Mutations in an antibody Fv modelled against the YlbE-like protein of Aeribacillus

Target, the YlbE-like protein (possibly one domain of it): MRKDLYLYIQQNPLLKQYIREKPYWYRTLTRHPEFLEKMEISMANDYYLTLPHKIEKFSNSIQMMSMMLAMLQAFREN

Starting heavy and light variable domains, each numbered sequentially: VH: EVKLVESEGGLVQPGSSMKFSCTASGFVFFLADMAWVRQVPGKGLEWVANINANGNETDYLDSLKSRFIISRDNAKNILYLQMSSLKSEDTATYYCARIMYYGAFKYWGQGTTLTVSS VL: DIVMTQSQKFMSTSVGDRVSVTCKASQNIDDELAWYQQKPGQSPKALIYSASTRYSGVPDRFTGSGSGTDFTLTINNVQSEDLAYFCQQTDSLPWTFGGGTKLEIK

Predicted complex (target, then binder):
Amino acid sequence: MRKDLYLYIQQNPLLKQYIREKPYWYRTLTRHPEFLEKMEISMANDYYLTLPHKIEKFSNSIQMMSMMLAMLQAFREN
Amino acid sequence: EVKLVESEGGLVQPGSSMKFSCTASGFVFFLADMAWVRQVPGKGLEWVANINANGNETDYLDSLKSRFIISRDNAKNILYLQMSSLKSEDTATYYCARIMYYGAFKYWGQGTTLTVSS
Amino acid sequence: DIVMTQSQKFMSTSVGDRVSVTCKASQNIDDELAWYQQKPGQSPKALIYSASTRYSGVPDRFTGSGSGTDFTLTINNVQSEDLAYFCQQTDSLPWTFGGGTKLEIK
């Protein structure tokens, strides 16, 4: 994976967790970095972040996005 | 389909204030760094300001940072540019743009024109 | 600030021709360069990033090359709608653009 793309993903807590949950995106983005936006949409849909009320709830806060991710991880592990 | 739609421009007098908005759709706005870029009539493109995805880091062209404020509302998918103490040299078409991790502007709005005239 | 120079402001050409638009950076920017197309009354359209990588959906008649300070956008099979081209350095703030090159189609 390109270093700048890797750093971008690692700096975004939701993307970082999503690629860990779905490691096939690591291989996909290594061969096709142009698919980043597809992964972003896929993650938003899987975490229910495209609905207006959820987007509004988590806007302007990386801390809130990290908290949402931690809550989703707890549900999935249970 | 990605869409960036700037609010209506206008004709204002020097010293006035103006606020542009840009409504985004077709991409995950709260993950995206955003920018304003302007095009002065008869001249090239000039970068104005950047804002990071969560809105807590901003950068400005040095000559503009005392008068221009970039902000965003991630709940509404709206990017803003507040401009104050406007001068005739601020006359330009203003574009809302998404900046990618490689530093380039992949998506551009249709542009909105500000005219500052005495 | 990094100055981006497009030395030819206008270039005469014909439909079907091959043209080369040049861009020079005032310092080494490695491959940190983007190309844009702009038609009259329209916003810029992204063509190429990282000097040579085309965006999805950009025709392969557009080819970017160069590194360091000297960059070229080669346009094969010029179309009647091919009008103006700008380069941008993506190396450091402030982001800066070339003055543009306008194709005059005969």

All structures and binding changes described here were predicted by computation, and none was measured.

(1) The first round tested heavy Y102->V in CDR-H3, where the tyrosine made only glancing contact with target R2 and D4. Predicted affinity was much lower, and the starting design remained the incumbent. The variant could not be placed on the target with confidence. Such light contacts do not explain so large a loss, although valine, which branches close to the backbone, may have disturbed the shape of the loop.

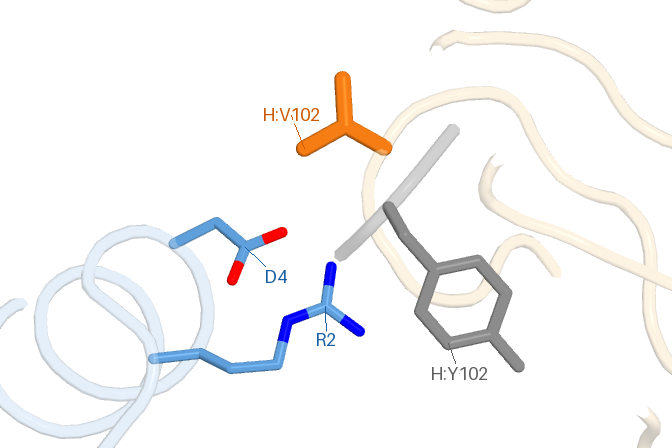
Heavy Y102->V beside target R2 and D4, with the old side chain in gray, the new one in orange and target residues in blue. Dashes in these pictures mark polar contacts in a single prediction; the text counts only contacts that most of the models share.

(2) Two CDR-H1 mutations came together, heavy F30->Y and D33->N. The phenylalanine had rested against target L14 and L49, while the aspartate had no consistent partner on the target. Computed binding went up sharply, and the double mutant became the incumbent. Heavy Y30 kept target L14 and exchanged L49 for M43, and heavy N33 brushed target Y8. Tyrosine preserves an aromatic face for these nonpolar residues, and removing a negative charge may have eased the approach to an acidic surface. Neither mutation was tested alone, so the credit could not be divided.

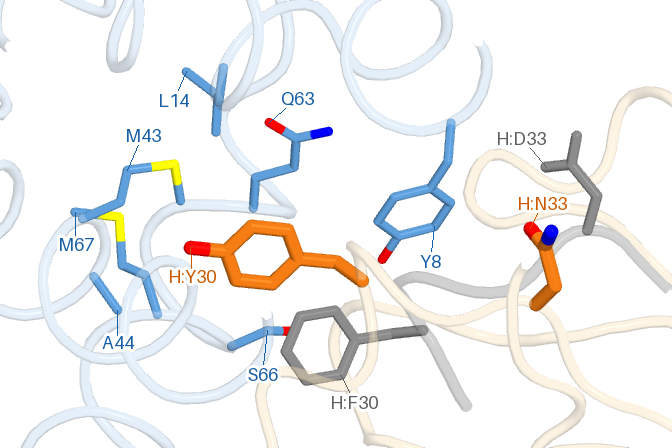
Heavy F30->Y and D33->N, with target residues including Y8, L14 and M43.

(3) This round combined heavy L31->I in CDR-H1 with heavy R98->G in CDR-H3. In the incumbent, the leucine lay against target N12, L15, E40 and M43, and its backbone hydrogen-bonded to target Y8. The arginine also hydrogen-bonded to that tyrosine and formed salt bridges with target E37 and E40. The pair was predicted to be strongly deleterious and was discarded. No reliable complex emerged. Glycine can replace none of the arginine's side-chain interactions, which made it the likelier cause, but a contribution from the isoleucine could not be excluded.

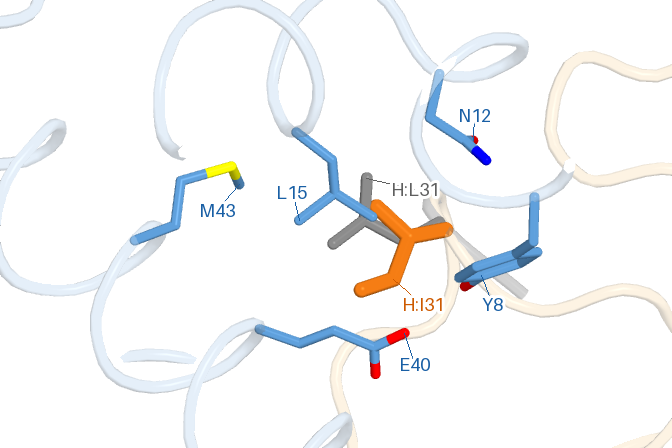
Heavy L31->I among target Y8, N12, L15, E40 and M43.

(4) Heavy Y30->W was paired with heavy Y102->R. The first tyrosine had been seated against target L14 and M43, and the second at the margin of target R2 and D4. The variant underperformed badly in silico, leaving the incumbent in place. Its binding mode was uncertain. Tryptophan may have been too large for its site, or the new arginine may have been repelled by target R2, and the round did not separate these possibilities.

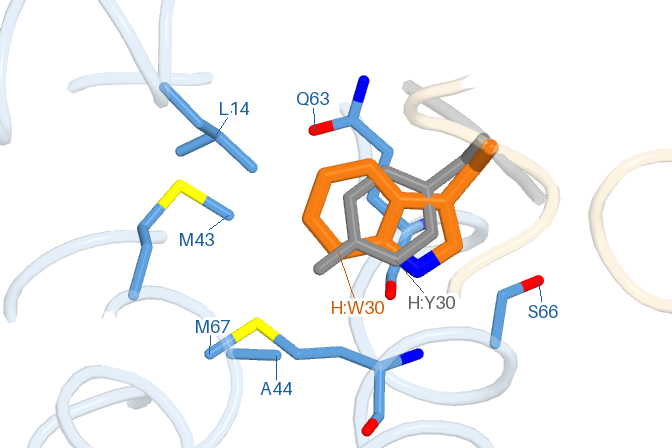
Heavy Y30->W, with target residues including L14, M43 and A44.

(5) The next mutations were heavy V28->F in CDR-H1 and heavy M100->N in CDR-H3. The valine had fitted against target E40, I41 and A44, and the methionine had lain along target E37. Together they were predicted to be very harmful, and neither was kept. The model found no convincing arrangement of the complex. A phenyl ring could have crowded the helical surface that accommodated valine, while asparagine lacks the reach and nonpolar character of methionine. Either change might have been sufficient.

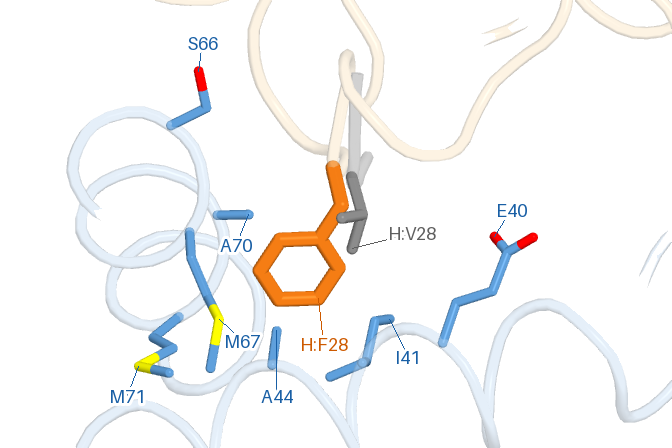
Heavy V28->F, with target residues including E40, I41 and A44.

(6) Heavy M100->H changed only the residue lying along target E37. Computed binding dropped steeply, and the incumbent was retained. No dependable pose was obtained. A glutamate offers nonpolar methylene groups as well as a charged tip, and flexible methionine plausibly followed that surface in a way that a rigid, polar ring could not.

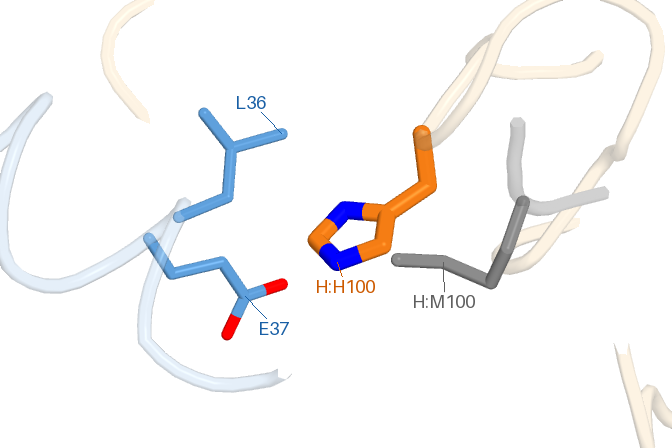
Heavy M100->H near target L36 and E37.

(7) Heavy G26->S and L31->Y were introduced together in CDR-H1. The glycine had no regular contact with the target, whereas the leucine was surrounded by target N12, L15, E40 and M43, with its backbone bonded to target Y8. Predicted affinity fell a long way, so both were dropped. The position of this variant on the target was unresolved. Tyrosine may have overfilled the leucine's site, although serine could also have restricted a backbone turn that glycine allowed.

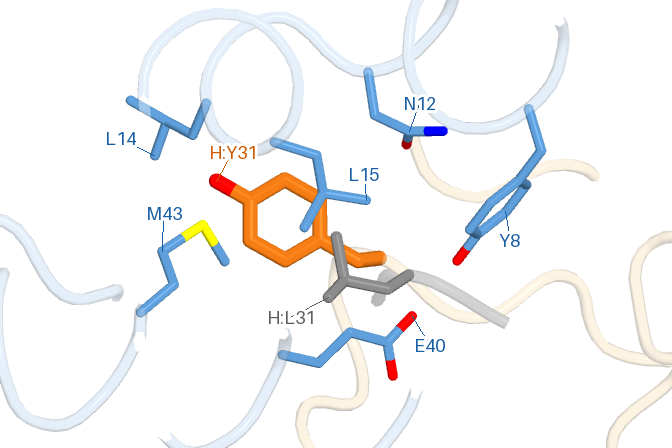
Heavy L31->Y among target Y8, N12, L14, L15, E40 and M43.

(8) This round altered adjacent CDR-H1 residues, heavy F27->D and V28->I. The phenylalanine did not consistently touch the target, and the valine met target E40, I41 and A44. The double mutant was predicted to be markedly deleterious and did not displace the incumbent. A complex was still modelled, in which heavy I28 kept target E40 and I41 but lost A44, and heavy D27 had no stable target contact. The larger isoleucine may have fitted less well. Alternatively, since a hydrophobic residue at heavy 27 commonly supports this loop from within, aspartate may have unsettled it.

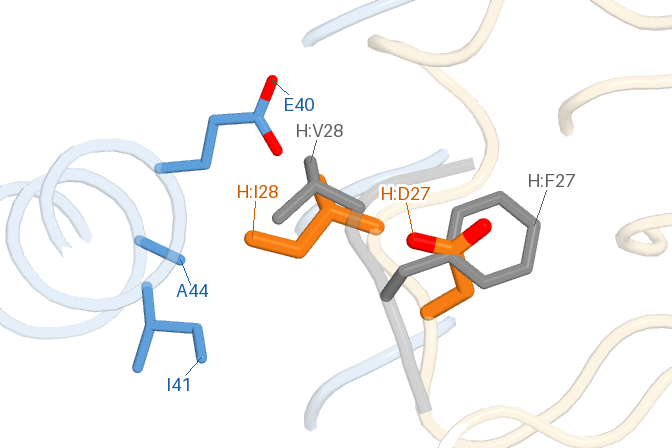
Heavy V28->I and F27->D, with target E40, I41 and A44.

(9) Heavy N33->Q lengthened a side chain that only grazed target Y8. The mutation was predicted to be neutral, and the incumbent kept its asparagine. Glutamine made the same marginal contact, suggesting that either uncharged amide suited this peripheral position.

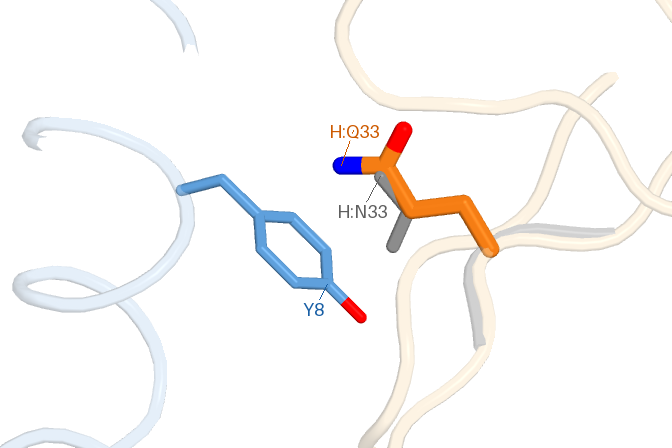
Heavy N33->Q next to target Y8.

(10) Heavy M100->R placed a positive charge where methionine had lain against target E37. In silico the variant greatly underperformed the incumbent and was set aside. It yielded no trustworthy pose, even though arginine might have been expected to pair with the glutamate. Heavy R98 and K106 already formed salt bridges with that residue, so another cation may have been poorly accommodated. Taken with the histidine and asparagine variants, the result suggested a need for nonpolar packing here.

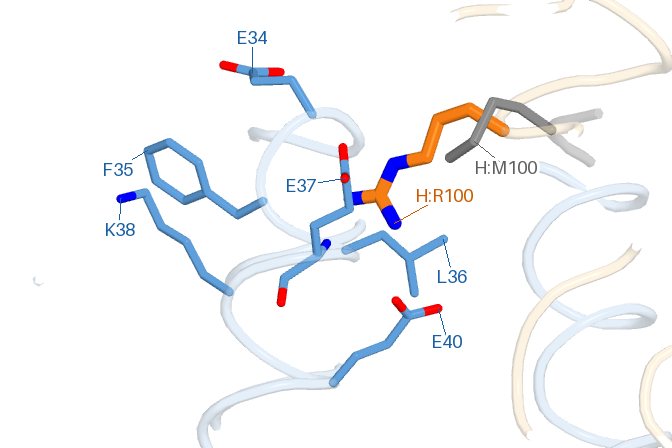
Heavy M100->R, with target residues including L36, E37 and E40.

(11) Heavy Y102->D replaced the tyrosine at the edge of target R2 and D4. It was predicted to be harmless, with no clear gain, and was not carried forward. The aspartate touched the same residues just as lightly. Elsewhere, heavy Y101 gained contact with target R2, light S50 hydrogen-bonded to that arginine, and heavy N54 met target Q63, while heavy K106 lost its packing against target E37. These shifts may have offset one another. The aromatic ring was evidently dispensable in the model, so its loss alone was unlikely to explain the valine result in round 1.

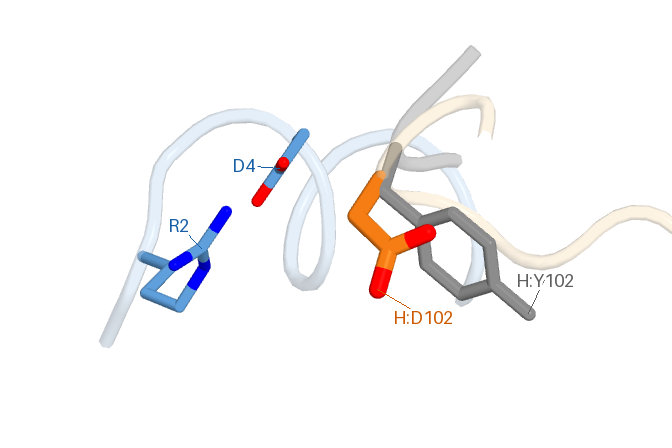
Heavy Y102->D beside target R2 and D4.

(12) Heavy Y101->N changed the CDR-H3 tyrosine that nestled among target D4, L5, Y8 and L36. Predicted affinity was far lower, and the incumbent stood. The mutant could not be docked reliably. A short amide probably could not cover the leucine and aromatic surfaces that the ring had spanned.

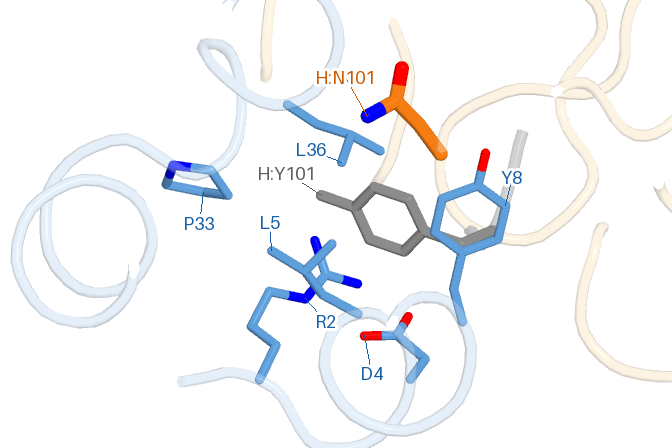
Heavy Y101->N, with target residues including D4, L5, Y8 and L36.

(13) Heavy F27->L was tested alone, at a position with no persistent target contact. The mutation was predicted to be beneficial, and this variant became the incumbent. Leucine likewise stayed clear of the target, so the contacts did not account for the gain. A smaller residue that was still hydrophobic may have let CDR-H1 settle more favorably, which would be consistent with the poor showing of the aspartate-containing variant in round 8.

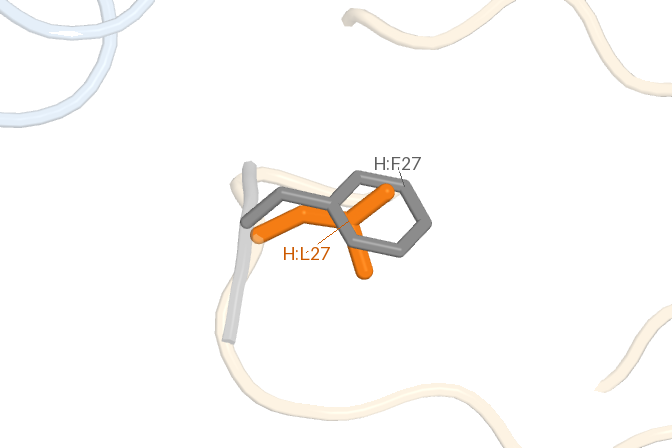
Heavy F27->L, with no target residue close enough to be drawn.

(14) Heavy L31->V shortened the residue that contacted target N12, L15, E40 and M43 and hydrogen-bonded through its backbone to target Y8. Computed binding went up, and the valine was adopted into the incumbent. It preserved the hydrogen bond and the packing against target L15 and E40, but no longer reached N12 or M43. Since contacts were lost, the gain may have reflected an easier fit in a confined site. The larger isoleucine and tyrosine had appeared only alongside other mutations, so they offered little independent evidence.

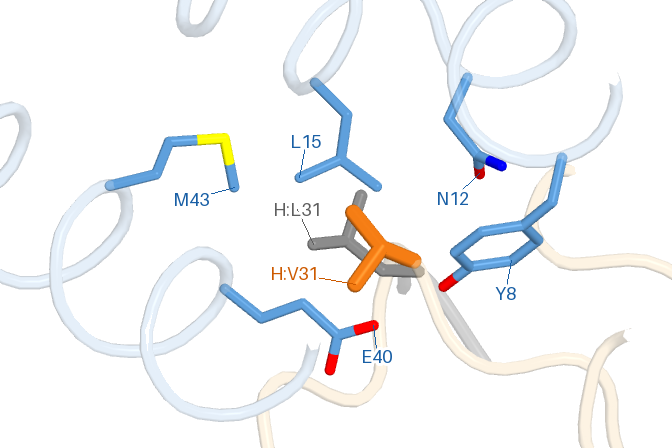
Heavy L31->V among target Y8, N12, L15, E40 and M43.

(15) Heavy Y101->E substituted an acid for the ring held by target D4, L5, Y8 and L36. It was predicted to be severely harmful and was rejected. No well-defined complex was obtained. As with asparagine, the loss of aromatic packing was the probable cause, perhaps compounded by repulsion from target D4.

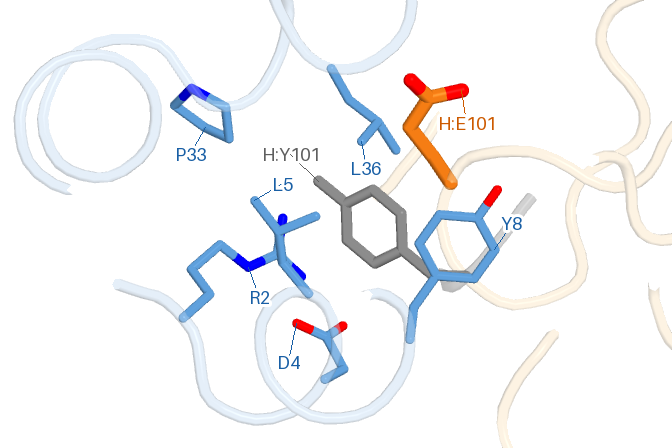
Heavy Y101->E, with target residues including D4, L5, Y8 and L36.

The best design overall was the incumbent from round 14, carrying heavy F27->L, F30->Y, L31->V and D33->N with an unchanged light chain. Its interface was modelled with confidence, and its predicted affinity was much higher than that of the starting design.

Final sequences: VH: EVKLVESEGGLVQPGSSMKFSCTASGLVFYVANMAWVRQVPGKGLEWVANINANGNETDYLDSLKSRFIISRDNAKNILYLQMSSLKSEDTATYYCARIMYYGAFKYWGQGTTLTVSS VL: DIVMTQSQKFMSTSVGDRVSVTCKASQNIDDELAWYQQKPGQSPKALIYSASTRYSGVPDRFTGSGSGTDFTLTINNVQSEDLAYFCQQTDSLPWTFGGGTKLEIK

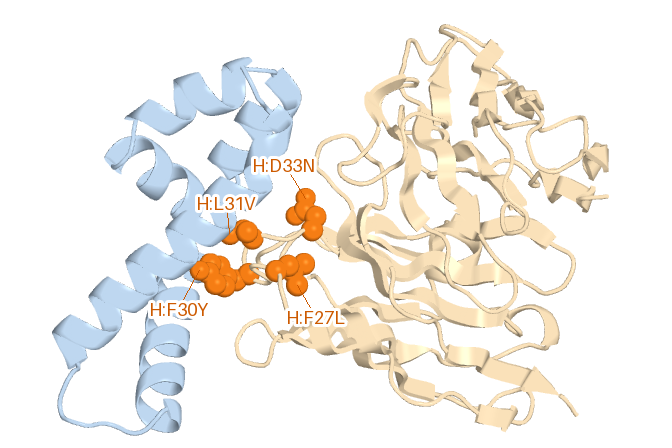
The whole final complex, with the target in pale blue, the binder in pale orange and side chains that differ from the start as orange spheres.

The predictions favored an interface carried by CDR-H1 and CDR-H3 on a largely helical target surface. In CDR-H1, they favored compact nonpolar residues at heavy 28, against target E40, I41 and A44, and at heavy 31, against target L15 and E40 with a backbone hydrogen bond to Y8. Tyrosine at heavy 30 covered target L14 and M43. Leucine was preferred at heavy 27, away from the target, and either uncharged amide served at heavy 33.

In CDR-H3, the predictions favored an aromatic ring at heavy 101 for target D4, L5, Y8 and L36, and flexible, nonpolar methionine at heavy 100 along target E37. Heavy R98 bridged to target E40 and hydrogen-bonded to Y8, while heavy K106 and Y107, neither of them mutated, engaged target E37 through a salt bridge and a hydrogen bond, respectively. Heavy 102 accepted tyrosine or aspartate, but not valine. The clearest changes to avoid were polar or charged replacements of heavy M100 and Y101. On the weaker evidence of paired mutations, the predictions also disfavored removing heavy R98, placing an acid at heavy 27, or adding bulk at heavy 28, 30 and 31.